Biochemist: Which surface of our target, peptide deformylase, does this nanobody cover? Here are the sequences.

Target: MALRNIRKYGDSVLRKKCREVEKIDERLVTLIKDMLETMYDADGVGLAAPQVGILKRLFIVDIGDGPLVFINPEILDTDGKQVDEEGCLSLPGKTEPVMRPNYVKARALNEKGEEFEIEAEELLARAILHEYDHLNGTLFIDRTTKK

Starting nanobody: EVQLVESGGGVVQPGGSLRLSCAASGFTFSDYNLHWVRQAPGKGPEWVSSIDGYGFIKLYADSVKGRFTISRDNSKNTLYLQMNSLRPEDTALYYCARTEGTDFNGMSDLDAIDYSSQGTLVTVSS

Structural biologist: It covers a patch of helices, neighbouring loops and a short stretch of strand, rich in lysine and arginine. Numbering runs sequentially along each chain, not by an antibody scheme. All structures and binding effects here are computed, not measured.

Biochemist: What does Y54K+T102G do, in the binder's CDR2 and CDR3 loops?

Structural biologist: The modelled interface deteriorates sharply. Originally, Y54 hydrogen-bonds to target R100 and lies against R100, P101 and R143, while binder T102 hydrogen-bonds to target R15 and touches T138. The variant cannot be placed reliably. Lysine may be repelled by the arginines and glycine may loosen CDR3, but their effects can't be separated.

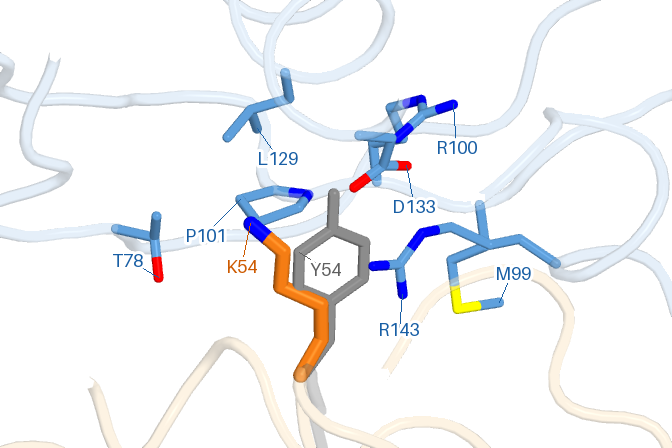
Y54K laid onto the earlier pose near target R100, P101 and R143, with the old side chain gray, the new one orange and target residues blue. Dashes in these pictures mark polar contacts in a single prediction; a bond that most other predictions lack is treated as absent in the text.

Biochemist: And F56H, in CDR2?

Structural biologist: It is predicted to be very harmful. F56 rests on target K81, M99, R100 and P101, and with histidine no dependable pose emerges. The smaller, more polar ring probably suits their hydrocarbon portions poorly.

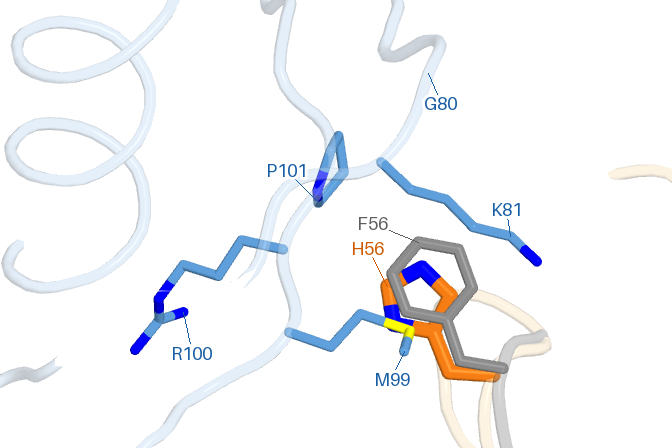
F56H laid onto the earlier pose beside target K81, M99, R100 and P101.

Biochemist: How about D31E, in CDR1?

Structural biologist: That is expected to hurt badly. D31 hydrogen-bonds to Y132 and N136 on a target helix and leans on that tyrosine, whereas the variant's placement is uncertain. Glutamate keeps the charge, so its extra length is the likely problem.

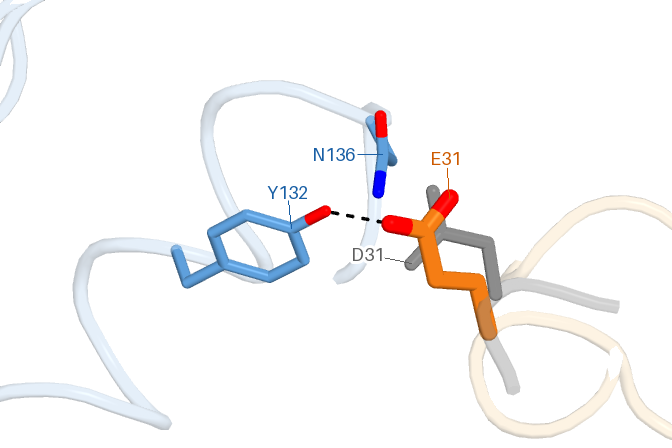
D31E with target Y132 and N136.

Biochemist: What happens with F104I, in CDR3?

Structural biologist: The modelled interface improves, making this the best design so far. F104 has no stable contact, but I104 makes a backbone-to-backbone hydrogen bond with target D142 and nestles against R143, T144 and T145. Binder D103 also gains contact with target D142. The smaller, branched side chain may let the loop settle closer.

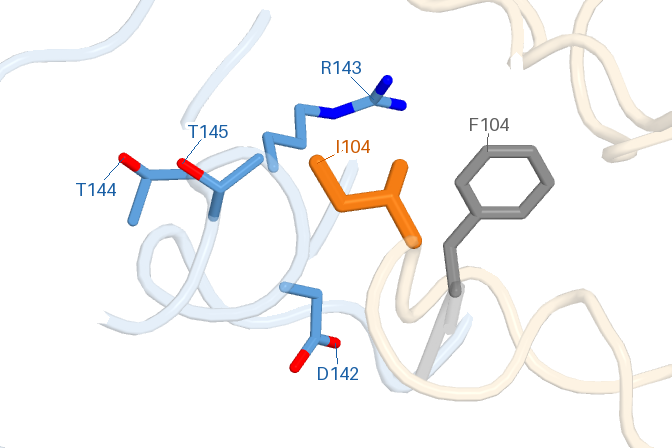
F104I with target D142, R143, T144 and T145.

Biochemist: With F104I kept, what does T102N+G106S do in that loop?

Structural biologist: It outperforms the best design so far in silico, and both changes carry forward. In the F104I design, T102 hydrogen-bonds to target T138, and N102 does the same. Binder position 106 has no persistent contact either way. The contacts don't explain the gain, and neither change can take sole credit.

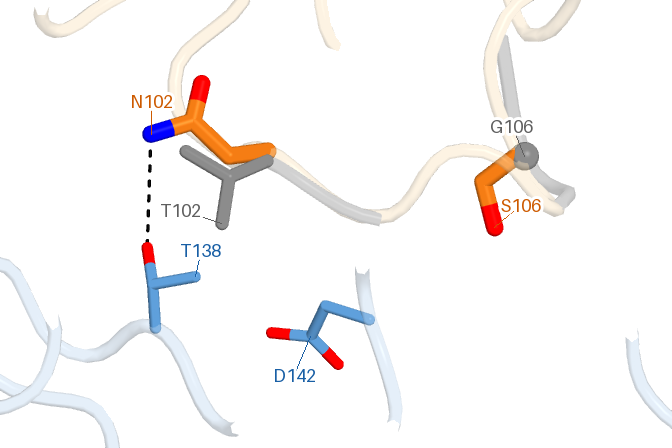
T102N+G106S with target T138 and D142.

Biochemist: And Y54K alone, on that background?

Structural biologist: It underperforms severely in silico. The tyrosine's contacts with target R100, P101 and R143 disappear, and the nanobody adopts another pose, where K54 forms a salt bridge with target D65. A positive charge probably fits poorly between the arginines, and the new ion pair doesn't appear to compensate.

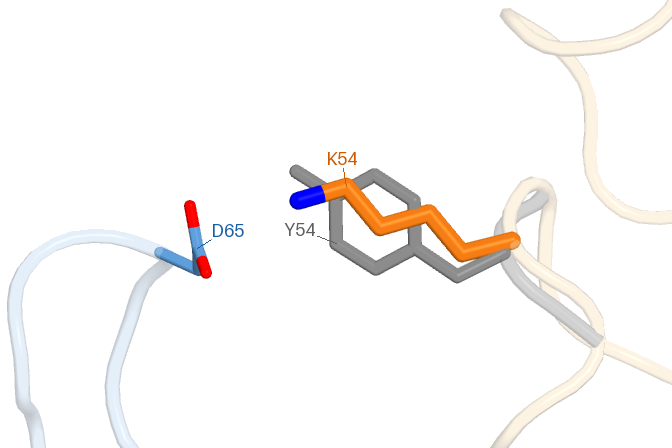
Y54K near target D65, with the earlier binder laid onto the variant's pose.

Biochemist: What about F56M?

Structural biologist: The change is expected to hurt a great deal. No convincing complex replaces the one with phenylalanine against target K81 and M99 through P101. Methionine is hydrophobic but flexible, which suggests that this patch needs shape as well as nonpolar character.

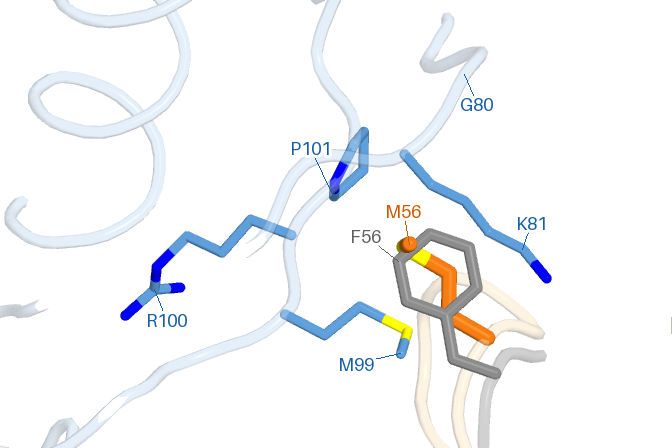
F56M with target K81, M99, R100 and P101.

Biochemist: How does F56Y fare?

Structural biologist: The modelled interface deteriorates greatly. Tyrosine retains the ring that covers the patch around target M99, yet the nanobody has no reliable placement. The added hydroxyl may crowd the site or become buried without a partner.

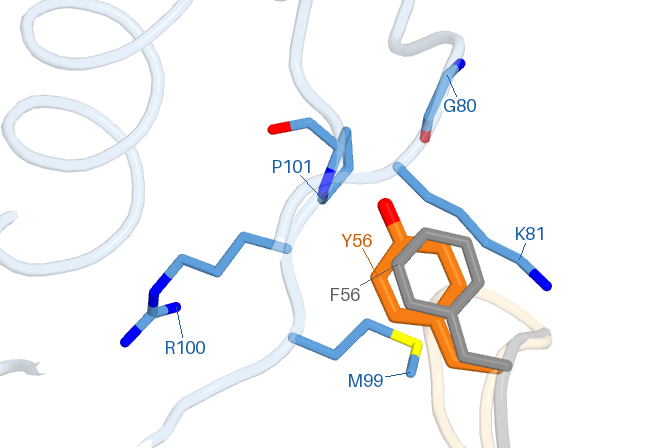
F56Y laid onto the earlier pose near target G80, K81, M99 and P101.

Biochemist: What does N102K do, in CDR3?

Structural biologist: It is predicted to be harmful, though less drastically. The hydrogen bond to target T138 gives way to glancing contact with G137, T138 and D142, and binder N105 stops resting on target K146. A short polar side chain seems to fit better than a long, charged one.

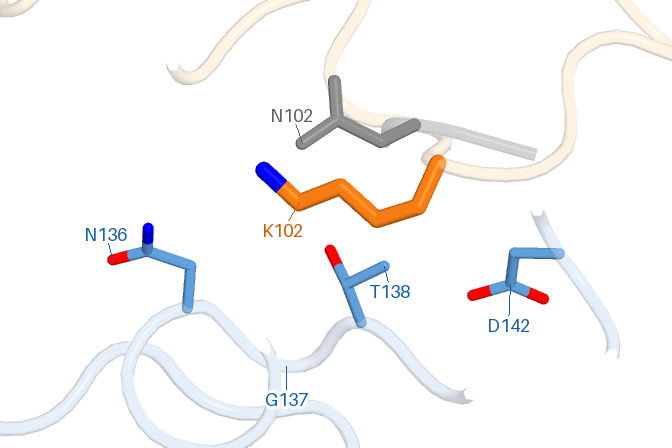
N102K with target N136, G137, T138 and D142.

Biochemist: And F56D?

Structural biologist: In silico, it underperforms by a wide margin. The ring against target K81, M99, R100 and P101 is gone, and no pose is well supported. Aspartate might look complementary to lysine and arginine, but here they seem to offer mainly their hydrocarbon stems.

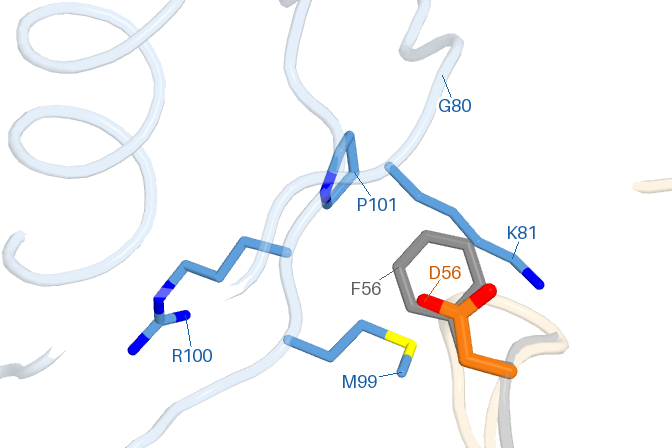
F56D laid onto the earlier pose beside target K81, M99, R100 and P101.

Biochemist: What comes of D31K+Y54K?

Structural biologist: The pair is predicted to be very harmful. The nanobody shifts, and K31 finds no lasting partner in place of target Y132 and N136. Binder K54 again pairs with target D65, leaving the arginine site. Y54K is already damaging alone, so the share due to D31K is unclear.

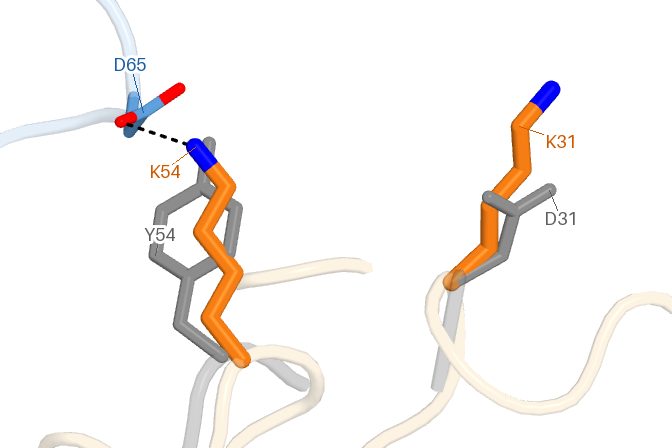
D31K+Y54K with target D65, the earlier binder laid onto the variant's pose.

Biochemist: And Y32Q+Y54H, across CDR1 and CDR2?

Structural biologist: The modelled interface deteriorates steeply. Beforehand, Y32 hydrogen-bonds to target K17 and Y54 to target R100; afterwards, the binding geometry is unresolved. Both replacements may lack tyrosine's reach and broad surface, but either could be responsible.

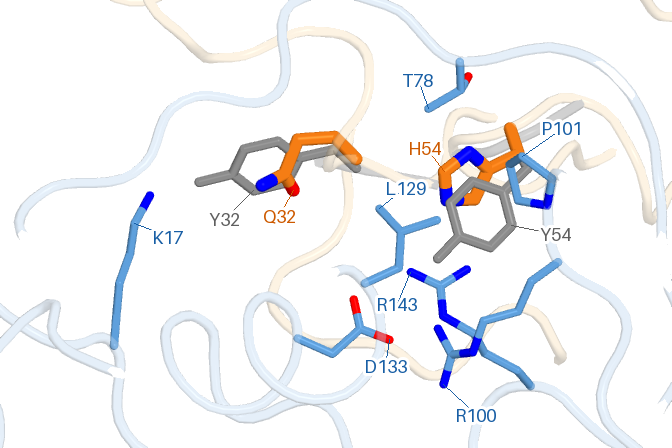
Y32Q+Y54H laid onto the earlier pose near target K17, R100, P101 and R143.

Biochemist: How does Y54Q+N102H compare?

Structural biologist: It underperforms heavily in silico. It replaces the side chains that hydrogen-bond to target R100 and T138, and yields no trustworthy pose. Glutamine can form hydrogen bonds but has no ring to lay against the arginines, which may matter, although N102H could contribute too.

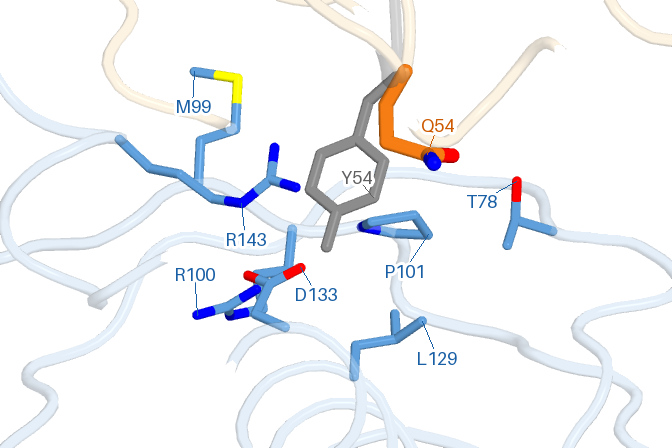
Y54Q laid onto the earlier pose near target R100, P101 and R143.

Biochemist: What about Y54F+D103Y?

Structural biologist: This variant is expected to hurt. The pose rearranges: F54, lacking the hydroxyl, leaves target R100 and P101 to lie against T138, D142 and R143. Binder D103 sits close to the like-charged target D142, but Y103 occupies the K81, M99, R100 and P101 patch that binder F56 otherwise covers. Any relief of charge repulsion seems insufficient, and neither change is isolated.

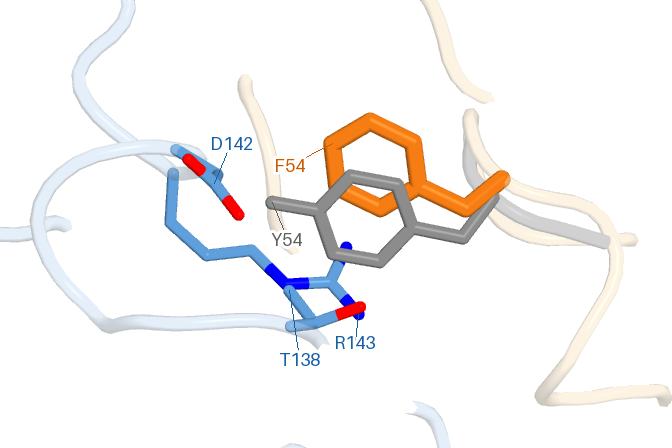
Y54F near target T138, D142 and R143, with the earlier binder laid onto the variant's pose.

Biochemist: And F56N+N105S?

Structural biologist: Together they are predicted to be highly harmful. Before the changes, F56 covers its usual patch, while N105 in CDR3 hydrogen-bonds to the backbone of target T144 and K146 and rests on K146. The variant has no clear placement. Losing phenylalanine could be enough, judging by its other replacements, though serine may also be too short.

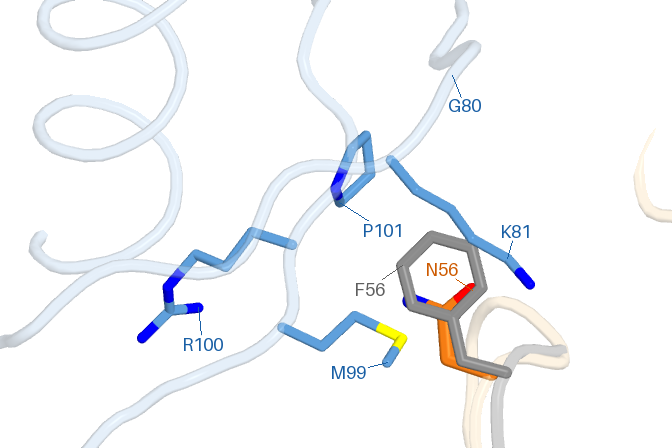
F56N laid onto the earlier pose beside target K81, M99, R100 and P101.

Biochemist: What does E100L do, in CDR3?

Structural biologist: It is expected to help, and becomes the best design so far. Binder E100 has no consistent contact, whereas L100 fits against target K17 and N136, plausibly using the lysine's nonpolar stem. The gain comes even though binder N102 loses its hydrogen bond to target T138, and binder N105 its packing against target K146.

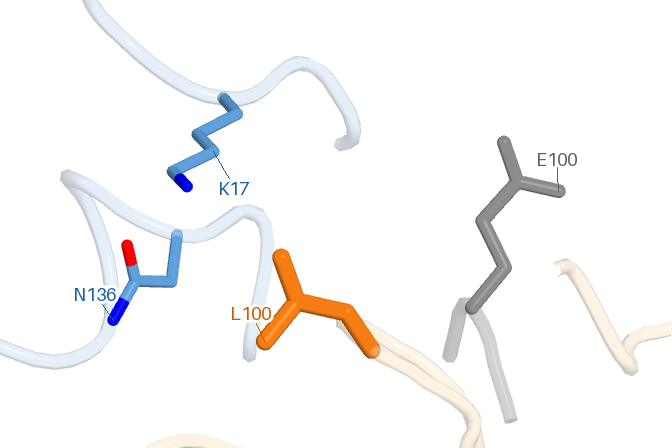
E100L with target K17 and N136.

Biochemist: With E100L kept, how does Y54H+G101R fare?

Structural biologist: The modelled interface deteriorates severely. In an altered pose, H54 only grazes target D65, in place of tyrosine's contacts with R100, P101 and R143. The backbone of binder G101 hydrogen-bonds to target R15, but binder R101 holds no stable contact. Losing tyrosine, or putting a bulky positive residue near target R15, could each explain it.

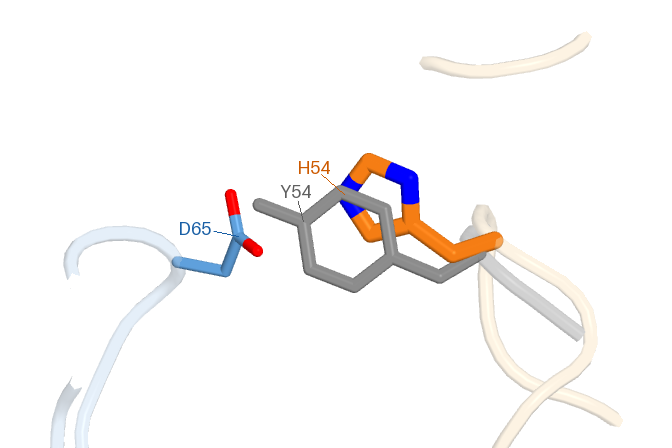
Y54H near target D65, with the earlier binder laid onto the variant's pose.

Biochemist: Which design ranks highest overall?

Structural biologist: The one carrying E100L+T102N+F104I+G106S. It far outperforms the start in silico, and its interface is predicted with confidence.

Its sequence is: EVQLVESGGGVVQPGGSLRLSCAASGFTFSDYNLHWVRQAPGKGPEWVSSIDGYGFIKLYADSVKGRFTISRDNSKNTLYLQMNSLRPEDTALYYCARTLGNDINSMSDLDAIDYSSQGTLVTVSS

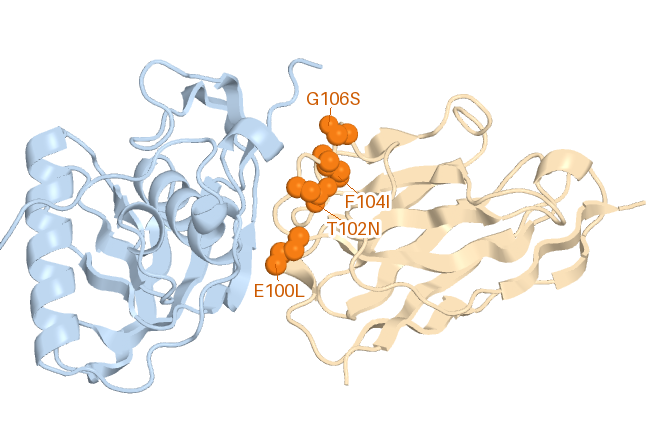
The whole final complex, with the target pale blue, the binder pale orange and the side chains that differ from the start as orange spheres.

Biochemist: So what does this target want from a binder?

Structural biologist: In CDR2, the predictions favor tyrosine at 54, hydrogen-bonding to target R100 and lying against P101 and R143, and phenylalanine at 56 on the patch around target M99. In CDR1, they favor a short aspartate at 31 for target Y132 and N136. Binder D52 forms a salt bridge with target R143, and binder I57 touches target R143 and T145, though neither is varied.

In CDR3, they favor aliphatic side chains, leucine at 100 and isoleucine at 104, with N102 and S106 supported only as a pair. Hydrogen bonds also link binder G101's backbone to target R15, and binder N105 to the backbone of target T144.

They argue against lengthening the binder's side chain at 31, placing lysine at 54 or 102, and replacing F56, even with tyrosine or methionine. On this basic surface, well-fitted packing against lysine and arginine stems appears to deserve as much attention as charge.